The target is antitoxin PezA from Eubacteriales, possibly just one domain of it.

Target sequence: MILGERIKLLRKTLNLSQSEFGKKLGITESAVCSYENNRRIPSEQVIMAICREFNVNRPWLMDDEKNDMFLPEPIGILDELIVQYNLNDTEMEILKNYLALSITEREEFIKTLKKIF

Starting nanobody, numbered sequentially along the chain: QVQLVESGGGLVQAGGSLRLSCAASGFTVSNYAMHWYRQAPGKEREWVAAIDPSGGETHYADSVKGRFTISRDNAKNTVYLQMNSLKPEDTAVYYCNVVQPGLSGRFYSYWGQGTQVTVSS

Co-folded model of the target and the binder:
Amino acid sequence: MILGERIKLLRKTLNLSQSEFGKKLGITESAVCSYENNRRIPSEQVIMAICREFNVNRPWLMDDEKNDMFLPEPIGILDELIVQYNLNDTEMEILKNYLALSITEREEFIKTLKKIF
Amino acid sequence: QVQLVESGGGLVQAGGSLRLSCAASGFTVSNYAMHWYRQAPGKEREWVAAIDPSGGETHYADSVKGRFTISRDNAKNTVYLQMNSLKPEDTAVYYCNVVQPGLSGRFYSYWGQGTQVTVSS
Repeated sequence: MILGERIKLLRKTLNLSQSEFGKKLGITESAVCSYENNRRIPSEQVIMAICREFNVNRPWLMDDEKNDMFLPEPIGILDELIVQYNLNDTEMEILKNYLALSITEREEFIKTLKKIF
Repeated sequence: QVQLVESGGGLVQAGGSLRLSCAASGFTVSNYAMHWYRQAPGKEREWVAAIDPSGGETHYADSVKGRFTISRDNAKNTVYLQMNSLKPEDTAVYYCNVVQPGLSGRFYSYWGQGTQVTVSS
């Protein structure tokens, strides 16, 4: 794939319209369209903005498919919590195991825990 | 809750064909771009193919273009990778992937467990 096709695939992967994609980057919908159709080559500043805003792996975007589209990032709501609150491995396992419990199991666990505190 | 389960991997001779399946739950596959990736031993994971939401436009890495076909069956909520003219360099664990928006405006990748494809010469 060439650069414009990779930008379009990135946008579709993020499930964004050209207008929404442009808004997040501070560029117009028309500019996004021109880049995706290879009518204009994005500046280095635009490329850096794409990578920064969407955590894109620059080698995937610019040169080769030997890489993931994105740099490593948390998966799902649990991974978002890990990043936002800087959870350590122990905290992550506790949270993962707690959320794996059914609603009833969590209620019983909390009831038991309240007897101690 | 997003879950992806790959299947259909195995051992196949060079020049052969194999079809991988990715059964999805927790979301509707036609509403999101769906991806296949692969990772050979000792190498970085690489992108292979994608199918766009709704209209289903397909995209391929240059190394697989013309040999692999991504498709989906919306009724089964399943994505496929038809792999033809297989080569030993296609040997890898193949992963299905979807990206979802998160709570803070960030995006998350969800991965299946992978399915092993081994192509013998």

Every structure and binding outcome here is a computed prediction, and none comes from an experiment.

The first mutant carries p.Ser109Asp, and predicted affinity falls sharply. Ser109, in the binder's CDR3, only grazes the target's Phe70, yet with aspartate the complex cannot be modelled reliably. A charge beside this aromatic ring may be costly. The starting sequence remains the working design.

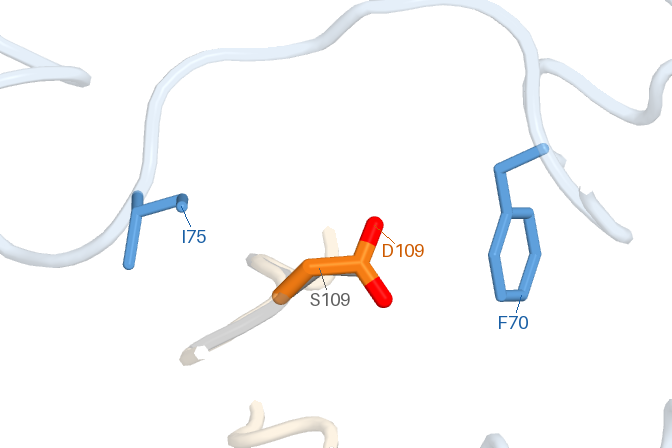
p.Ser109Asp overlaid on the earlier pose, with the old side chain gray, the new one orange, and target residues Phe70 and Ile75 blue. Throughout, dashed lines are the polar contacts of just the one model drawn; the text follows the consensus of the predictions, so the two can differ.

The combination p.Val99Thr/p.Ser109Ala/p.Tyr110Ile is disfavored by the calculation. In CDR3, Val99 lies against the target's Thr13 and Phe70, whereas the more polar threonine keeps only Phe70. Ala109 loses serine's light contact, and neither residue at 110 engages the target. Framework Arg45 also loses its backbone hydrogen bond to the target's Asp68.

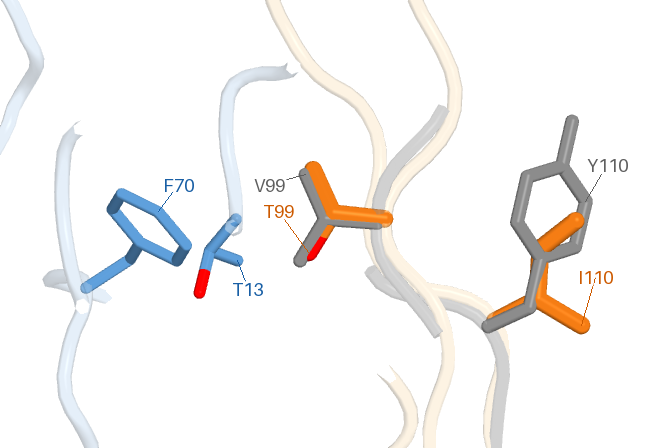
p.Val99Thr and p.Tyr110Ile near target Thr13 and Phe70, with the old binder overlaid on the new pose.

With p.His59Gln in CDR2, predicted affinity falls. Histidine rests against the target's Leu9, which glutamine hardly reaches, and framework Tyr37 loses contact with target Asp68. A flat ring probably covers the leucine better than a flexible amide does.

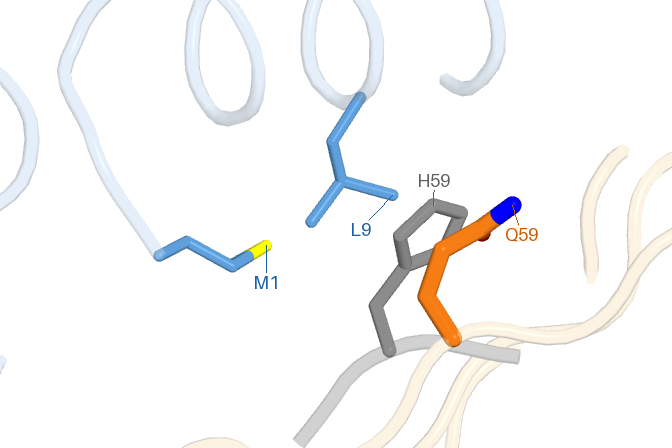
p.His59Gln beside target Met1 and Leu9.

For p.Tyr108Arg/p.Tyr110Thr, predicted affinity is essentially unchanged. CDR3 position 108 trades a glancing contact with target Glu80 for one with Glu73, without forming a salt bridge, and 110 stays unengaged. Neither tyrosine seems essential at this stage, and the working design stays as it is.

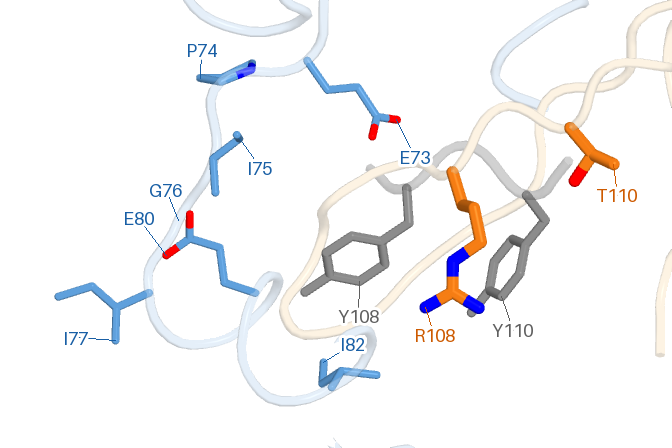
p.Tyr108Arg/p.Tyr110Thr with target residues including Glu73, Ile75 and Glu80.

Next, p.Ser109Pro is predicted to destabilize the complex. The faint contact with target Phe70 disappears, which seems too little to explain the result. Proline removes a backbone NH and restricts the chain, so serine may matter mainly for the shape of CDR3.

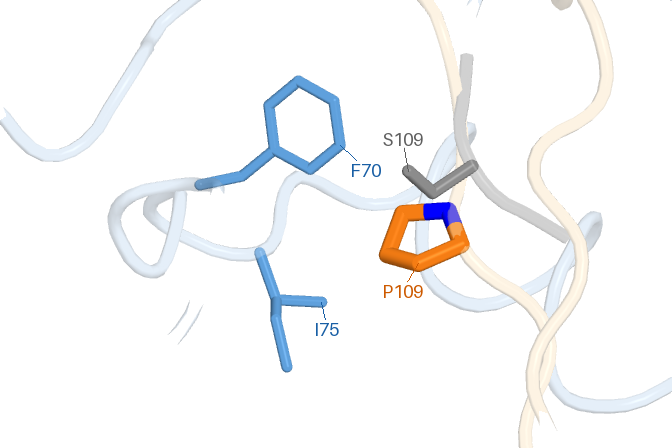
p.Ser109Pro near target Phe70 and Ile75.

The pair p.Ala50Val/p.Phe107Met brings a large predicted loss, with no dependable binding arrangement. In the working design, CDR2's Ala50 meets target Leu9, and CDR3's Phe107 covers target Leu14, Leu16 and Phe54. Valine may crowd the first site, or methionine may fit the second poorly.

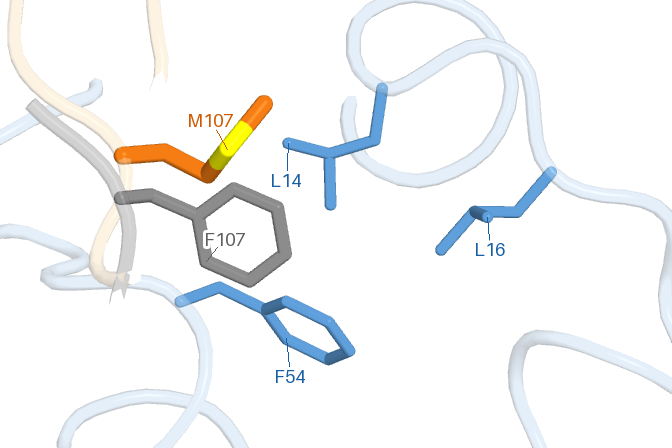
p.Phe107Met with target Leu14, Leu16 and Phe54.

Predicted affinity under p.Ala33Leu/p.Asp52Glu falls. In CDR1, Ala33 just brushes the target's Lys12 and Thr13, while leucine presses against both and reaches Leu9. In CDR2, Glu52 adds a salt bridge to target Lys12. However, binder Arg45 loses its backbone bond to Asp68, so the longer side chains may improve local contact at the expense of the overall fit.

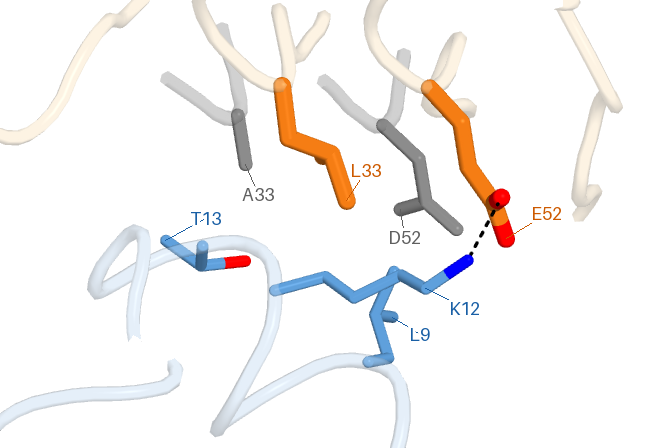
p.Ala33Leu/p.Asp52Glu facing target Leu9, Lys12 and Thr13.

The mutant p.Asn31Asp/p.Ala50Phe/p.Ser109Tyr is disfavored by the calculation, and its placement on the target is uncertain. It puts a charge on a CDR1 residue that skims target Asn15, and large rings where small residues faced target Leu9 and Phe70. Crowding is plausible, though no single mutation can be blamed.

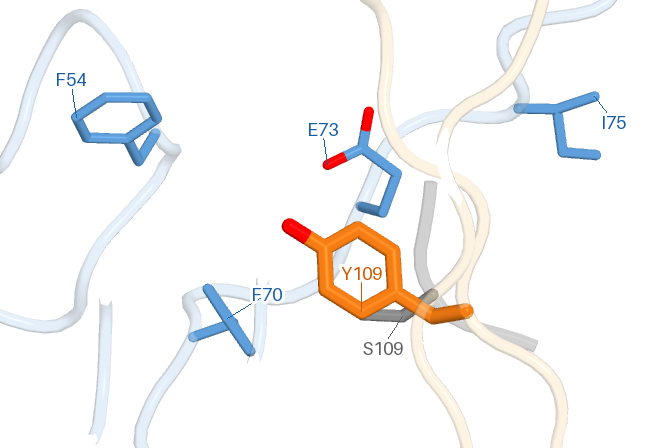
p.Ser109Tyr among target Phe54, Phe70, Glu73 and Ile75.

With p.Ala33Tyr/p.Val99Leu/p.Tyr108Thr, predicted affinity drops steeply, and no trustworthy complex emerges. Binder positions 33 and 99 both face target Thr13, so enlarging them together may overfill that space. The change at 108 removes a ring that had only a marginal contact.

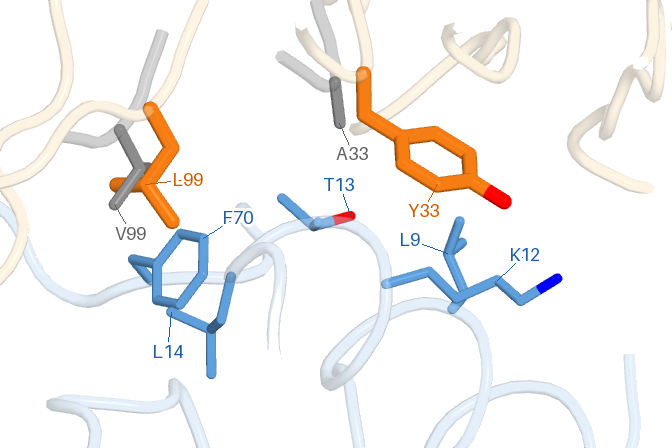
p.Ala33Tyr and p.Val99Leu around target Leu9, Lys12, Thr13, Leu14 and Phe70.

The combination p.Glu57Tyr/p.Leu103Phe/p.Phe107Leu gives a predicted loss. CDR2 position 57 exchanges its salt bridge with target Lys8 for packing against Lys8, Leu9 and Lys12. In CDR3, Phe103 loses leucine's contact with target Ile77, and Leu107 retains only Leu14 of its former partners. The binder shifts, gaining contacts with target Asn15 and Glu73 but losing those of its Asp52 and His59, along with the Arg45 backbone bond.

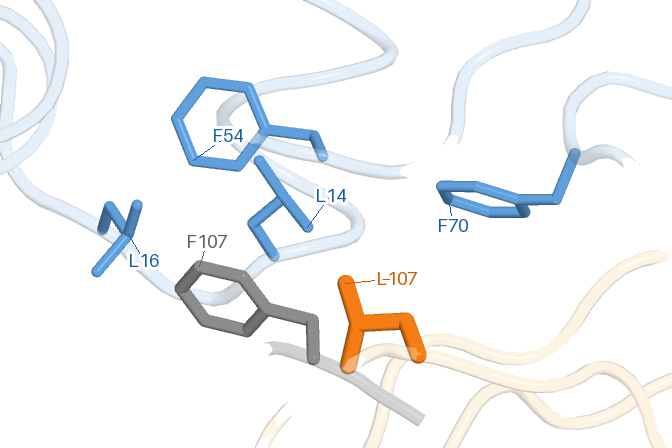
p.Phe107Leu with target Leu14, Leu16, Phe54 and Phe70.

The calculation disfavors p.Val99Leu/p.Phe107His. Leu99 keeps valine's partners, target Thr13 and Phe70. His107 touches target Leu14 and hydrogen-bonds to its backbone, but gives up Leu16 and Phe54. Binder Arg45 again loses its backbone bond, which may signal a poorer fit along the framework.

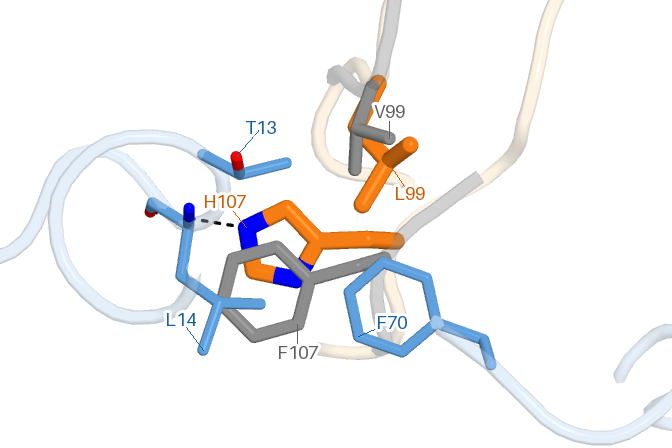
p.Val99Leu/p.Phe107His near target Thr13, Leu14 and Phe70, with the old binder overlaid on the new pose.

With p.Ala33Val/p.Pro101Arg, predicted affinity rises. Valine firms up alanine's light contact with target Lys12 and Thr13. Binder Asp52 now forms a salt bridge with Lys12, and framework Trp47 gains a backbone bond to target Lys66. In CDR3, Arg101 replaces an unengaged proline and sits near target Lys24, a like charge. Valine's snug fit is the easier explanation, but the two effects are not separated. This mutant becomes the working design.

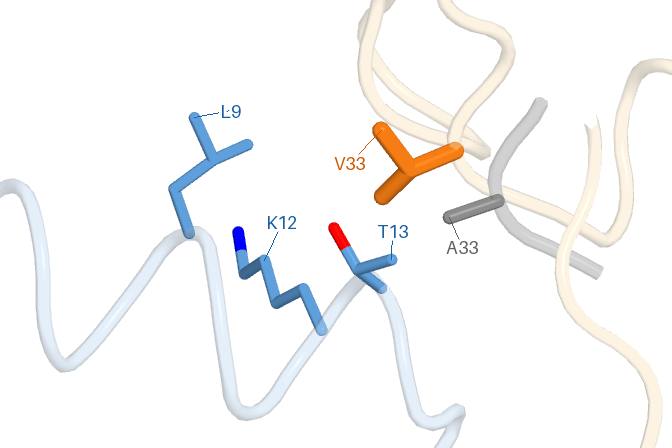
p.Ala33Val facing target Leu9, Lys12 and Thr13.

Added to that design, p.Gln100Ile/p.Leu103Ser/p.Phe107Asn is predicted to stabilize the complex. CDR3 position 100 has no lasting contact before or after. Leu103 has none by now either, whereas serine hydrogen-bonds to target Asp89. Asn107 keeps only target Leu14, so the phenylalanine's broad hydrophobic contact is dispensable in this setting. Binder Glu44 and Asp62 gain hydrogen bonds to target Asn67 and Met1, although Trp47 loses its bond to Lys66. All three mutations are carried forward.

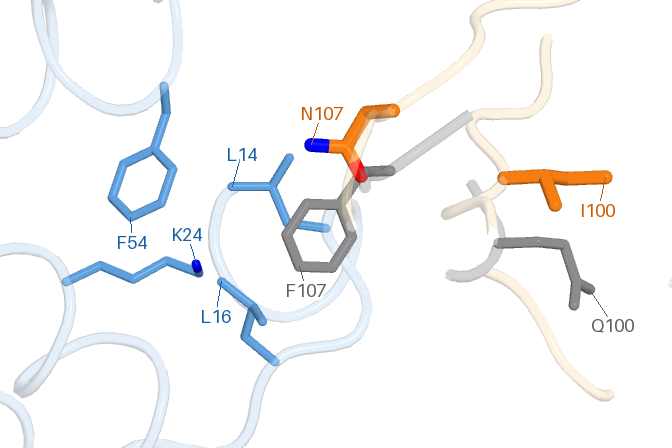
p.Gln100Ile and p.Phe107Asn near target Leu14, Leu16, Lys24 and Phe54.

The single mutation p.Val33Leu causes a large predicted loss. Leucine keeps target Lys12 and Thr13 and extends to Leu9, but binder Ala50 loses Leu9, and framework Tyr37 and Glu44 lose target Asp68 and Asn67. A new salt bridge from binder Glu57 to Lys12 does not compensate. One extra carbon seems enough to wedge the surfaces apart.

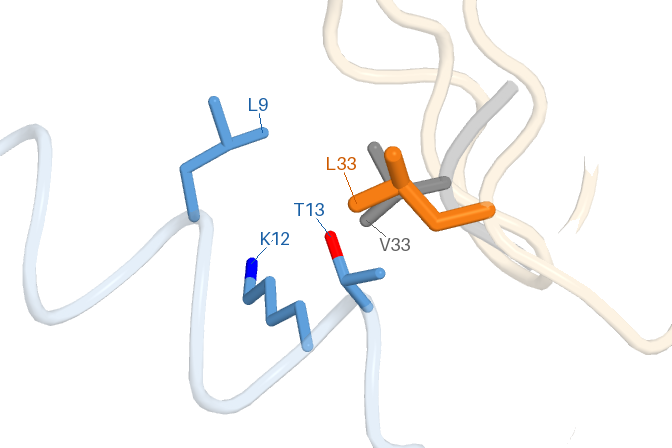
p.Val33Leu against target Leu9, Lys12 and Thr13.

The pair p.Asp52Trp/p.Ser103Lys is strongly disfavored by the calculation. Tryptophan spreads over target Lys8, Leu9 and Lys12 but sacrifices aspartate's salt bridge, and binder Ala50 again loses Leu9. Lys103 only grazes target Asp89, despite their opposite charges. Added bulk apparently cannot replace well-placed polar bonds here.

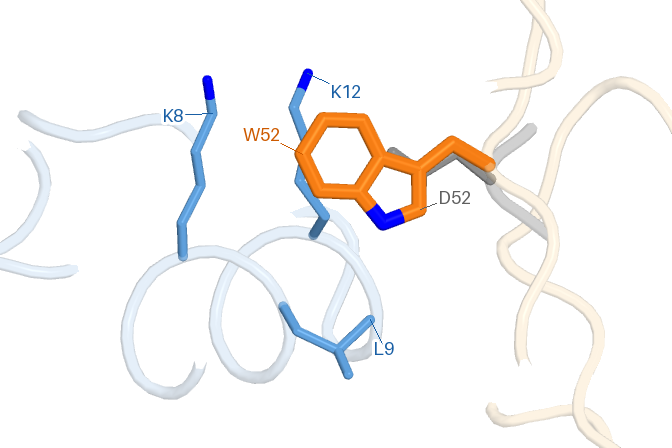
p.Asp52Trp with target Lys8, Leu9 and Lys12.

In CDR3, p.Arg106Lys yields a predicted gain. Lysine preserves arginine's salt bridge to target Asp79, lies against Glu73 and Asp79, and hydrogen-bonds to the backbone of Pro74. Its slimmer tip probably fits this acidic loop region better. Elsewhere, binder Glu44 and Arg45 strengthen their hold on target Asn67 and Glu57 pairs with Lys12, while Glu46 and Asp62 lose contacts. Lys106 joins the working design.

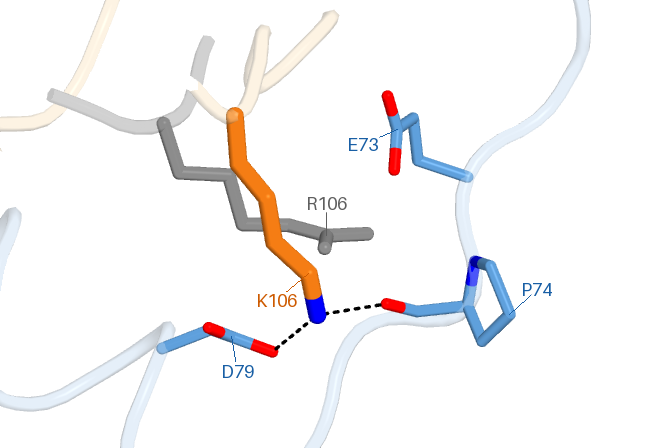
p.Arg106Lys with target Glu73, Pro74 and Asp79, with the old binder overlaid on the new pose.

With p.Val33Lys, predicted affinity falls sharply, and the binder cannot be placed with confidence. Valine fits against target Lys12 and Thr13, whereas lysine would bring both extra length and a positive charge next to Lys12. Valine is retained.

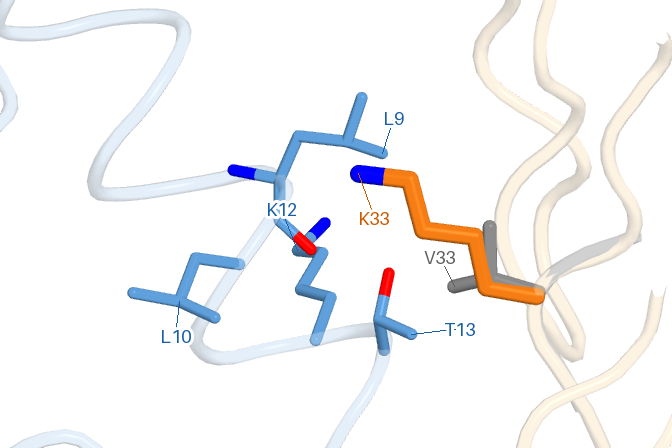
p.Val33Lys overlaid on the earlier pose, with target Leu9, Leu10, Lys12 and Thr13.

The best design overall is p.Ala33Val/p.Gln100Ile/p.Pro101Arg/p.Leu103Ser/p.Arg106Lys/p.Phe107Asn. It has a confidently modelled interface and far higher predicted affinity than the starting nanobody.

Final sequence: QVQLVESGGGLVQAGGSLRLSCAASGFTVSNYVMHWYRQAPGKEREWVAAIDPSGGETHYADSVKGRFTISRDNAKNTVYLQMNSLKPEDTAVYYCNVVIRGSSGKNYSYWGQGTQVTVSS

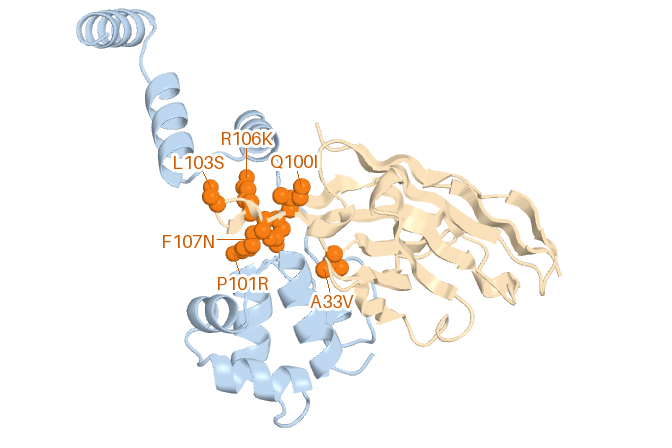
The final complex, with the target pale blue, the binder pale orange, and side chains that differ from the start as orange spheres.

The predictions favor a close fit to the target helix bearing Leu9, Lys12 and Thr13. The binder covers Leu9 with His35, Trp47, a small Ala50 and the ring of His59. Compact, branched Val33 and Val99 flank Thr13, which hydrogen-bonds to His35, and acidic Asp52 and Glu57 pair with Lys12. The framework matters too: Tyr37, Glu44, Arg45 and Trp47 hold the target loop from Glu65 to Met69, largely through hydrogen bonds.

In CDR3, the calculation prefers lysine to arginine at 106, facing target Asp79. It also favors, as a set, Ile100 and the small polar Ser103 and Asn107. In the final model these three meet target Val83 and the backbones of Leu87 and Phe54, respectively. Binder Arg101 lies against target Leu14 and Phe54, and Tyr108, though marginal at first, now contacts Ile75, Asp79 and Val83.

The changes to avoid, according to the predictions, are side chains larger than valine at binder position 33, glutamine at 59, and aspartate or proline at 109. Enlarging 50, 52 or 99 is also disfavored, though only tested alongside other mutations. Extra local contacts are a poor guide when they cost the binder its hold elsewhere on the target.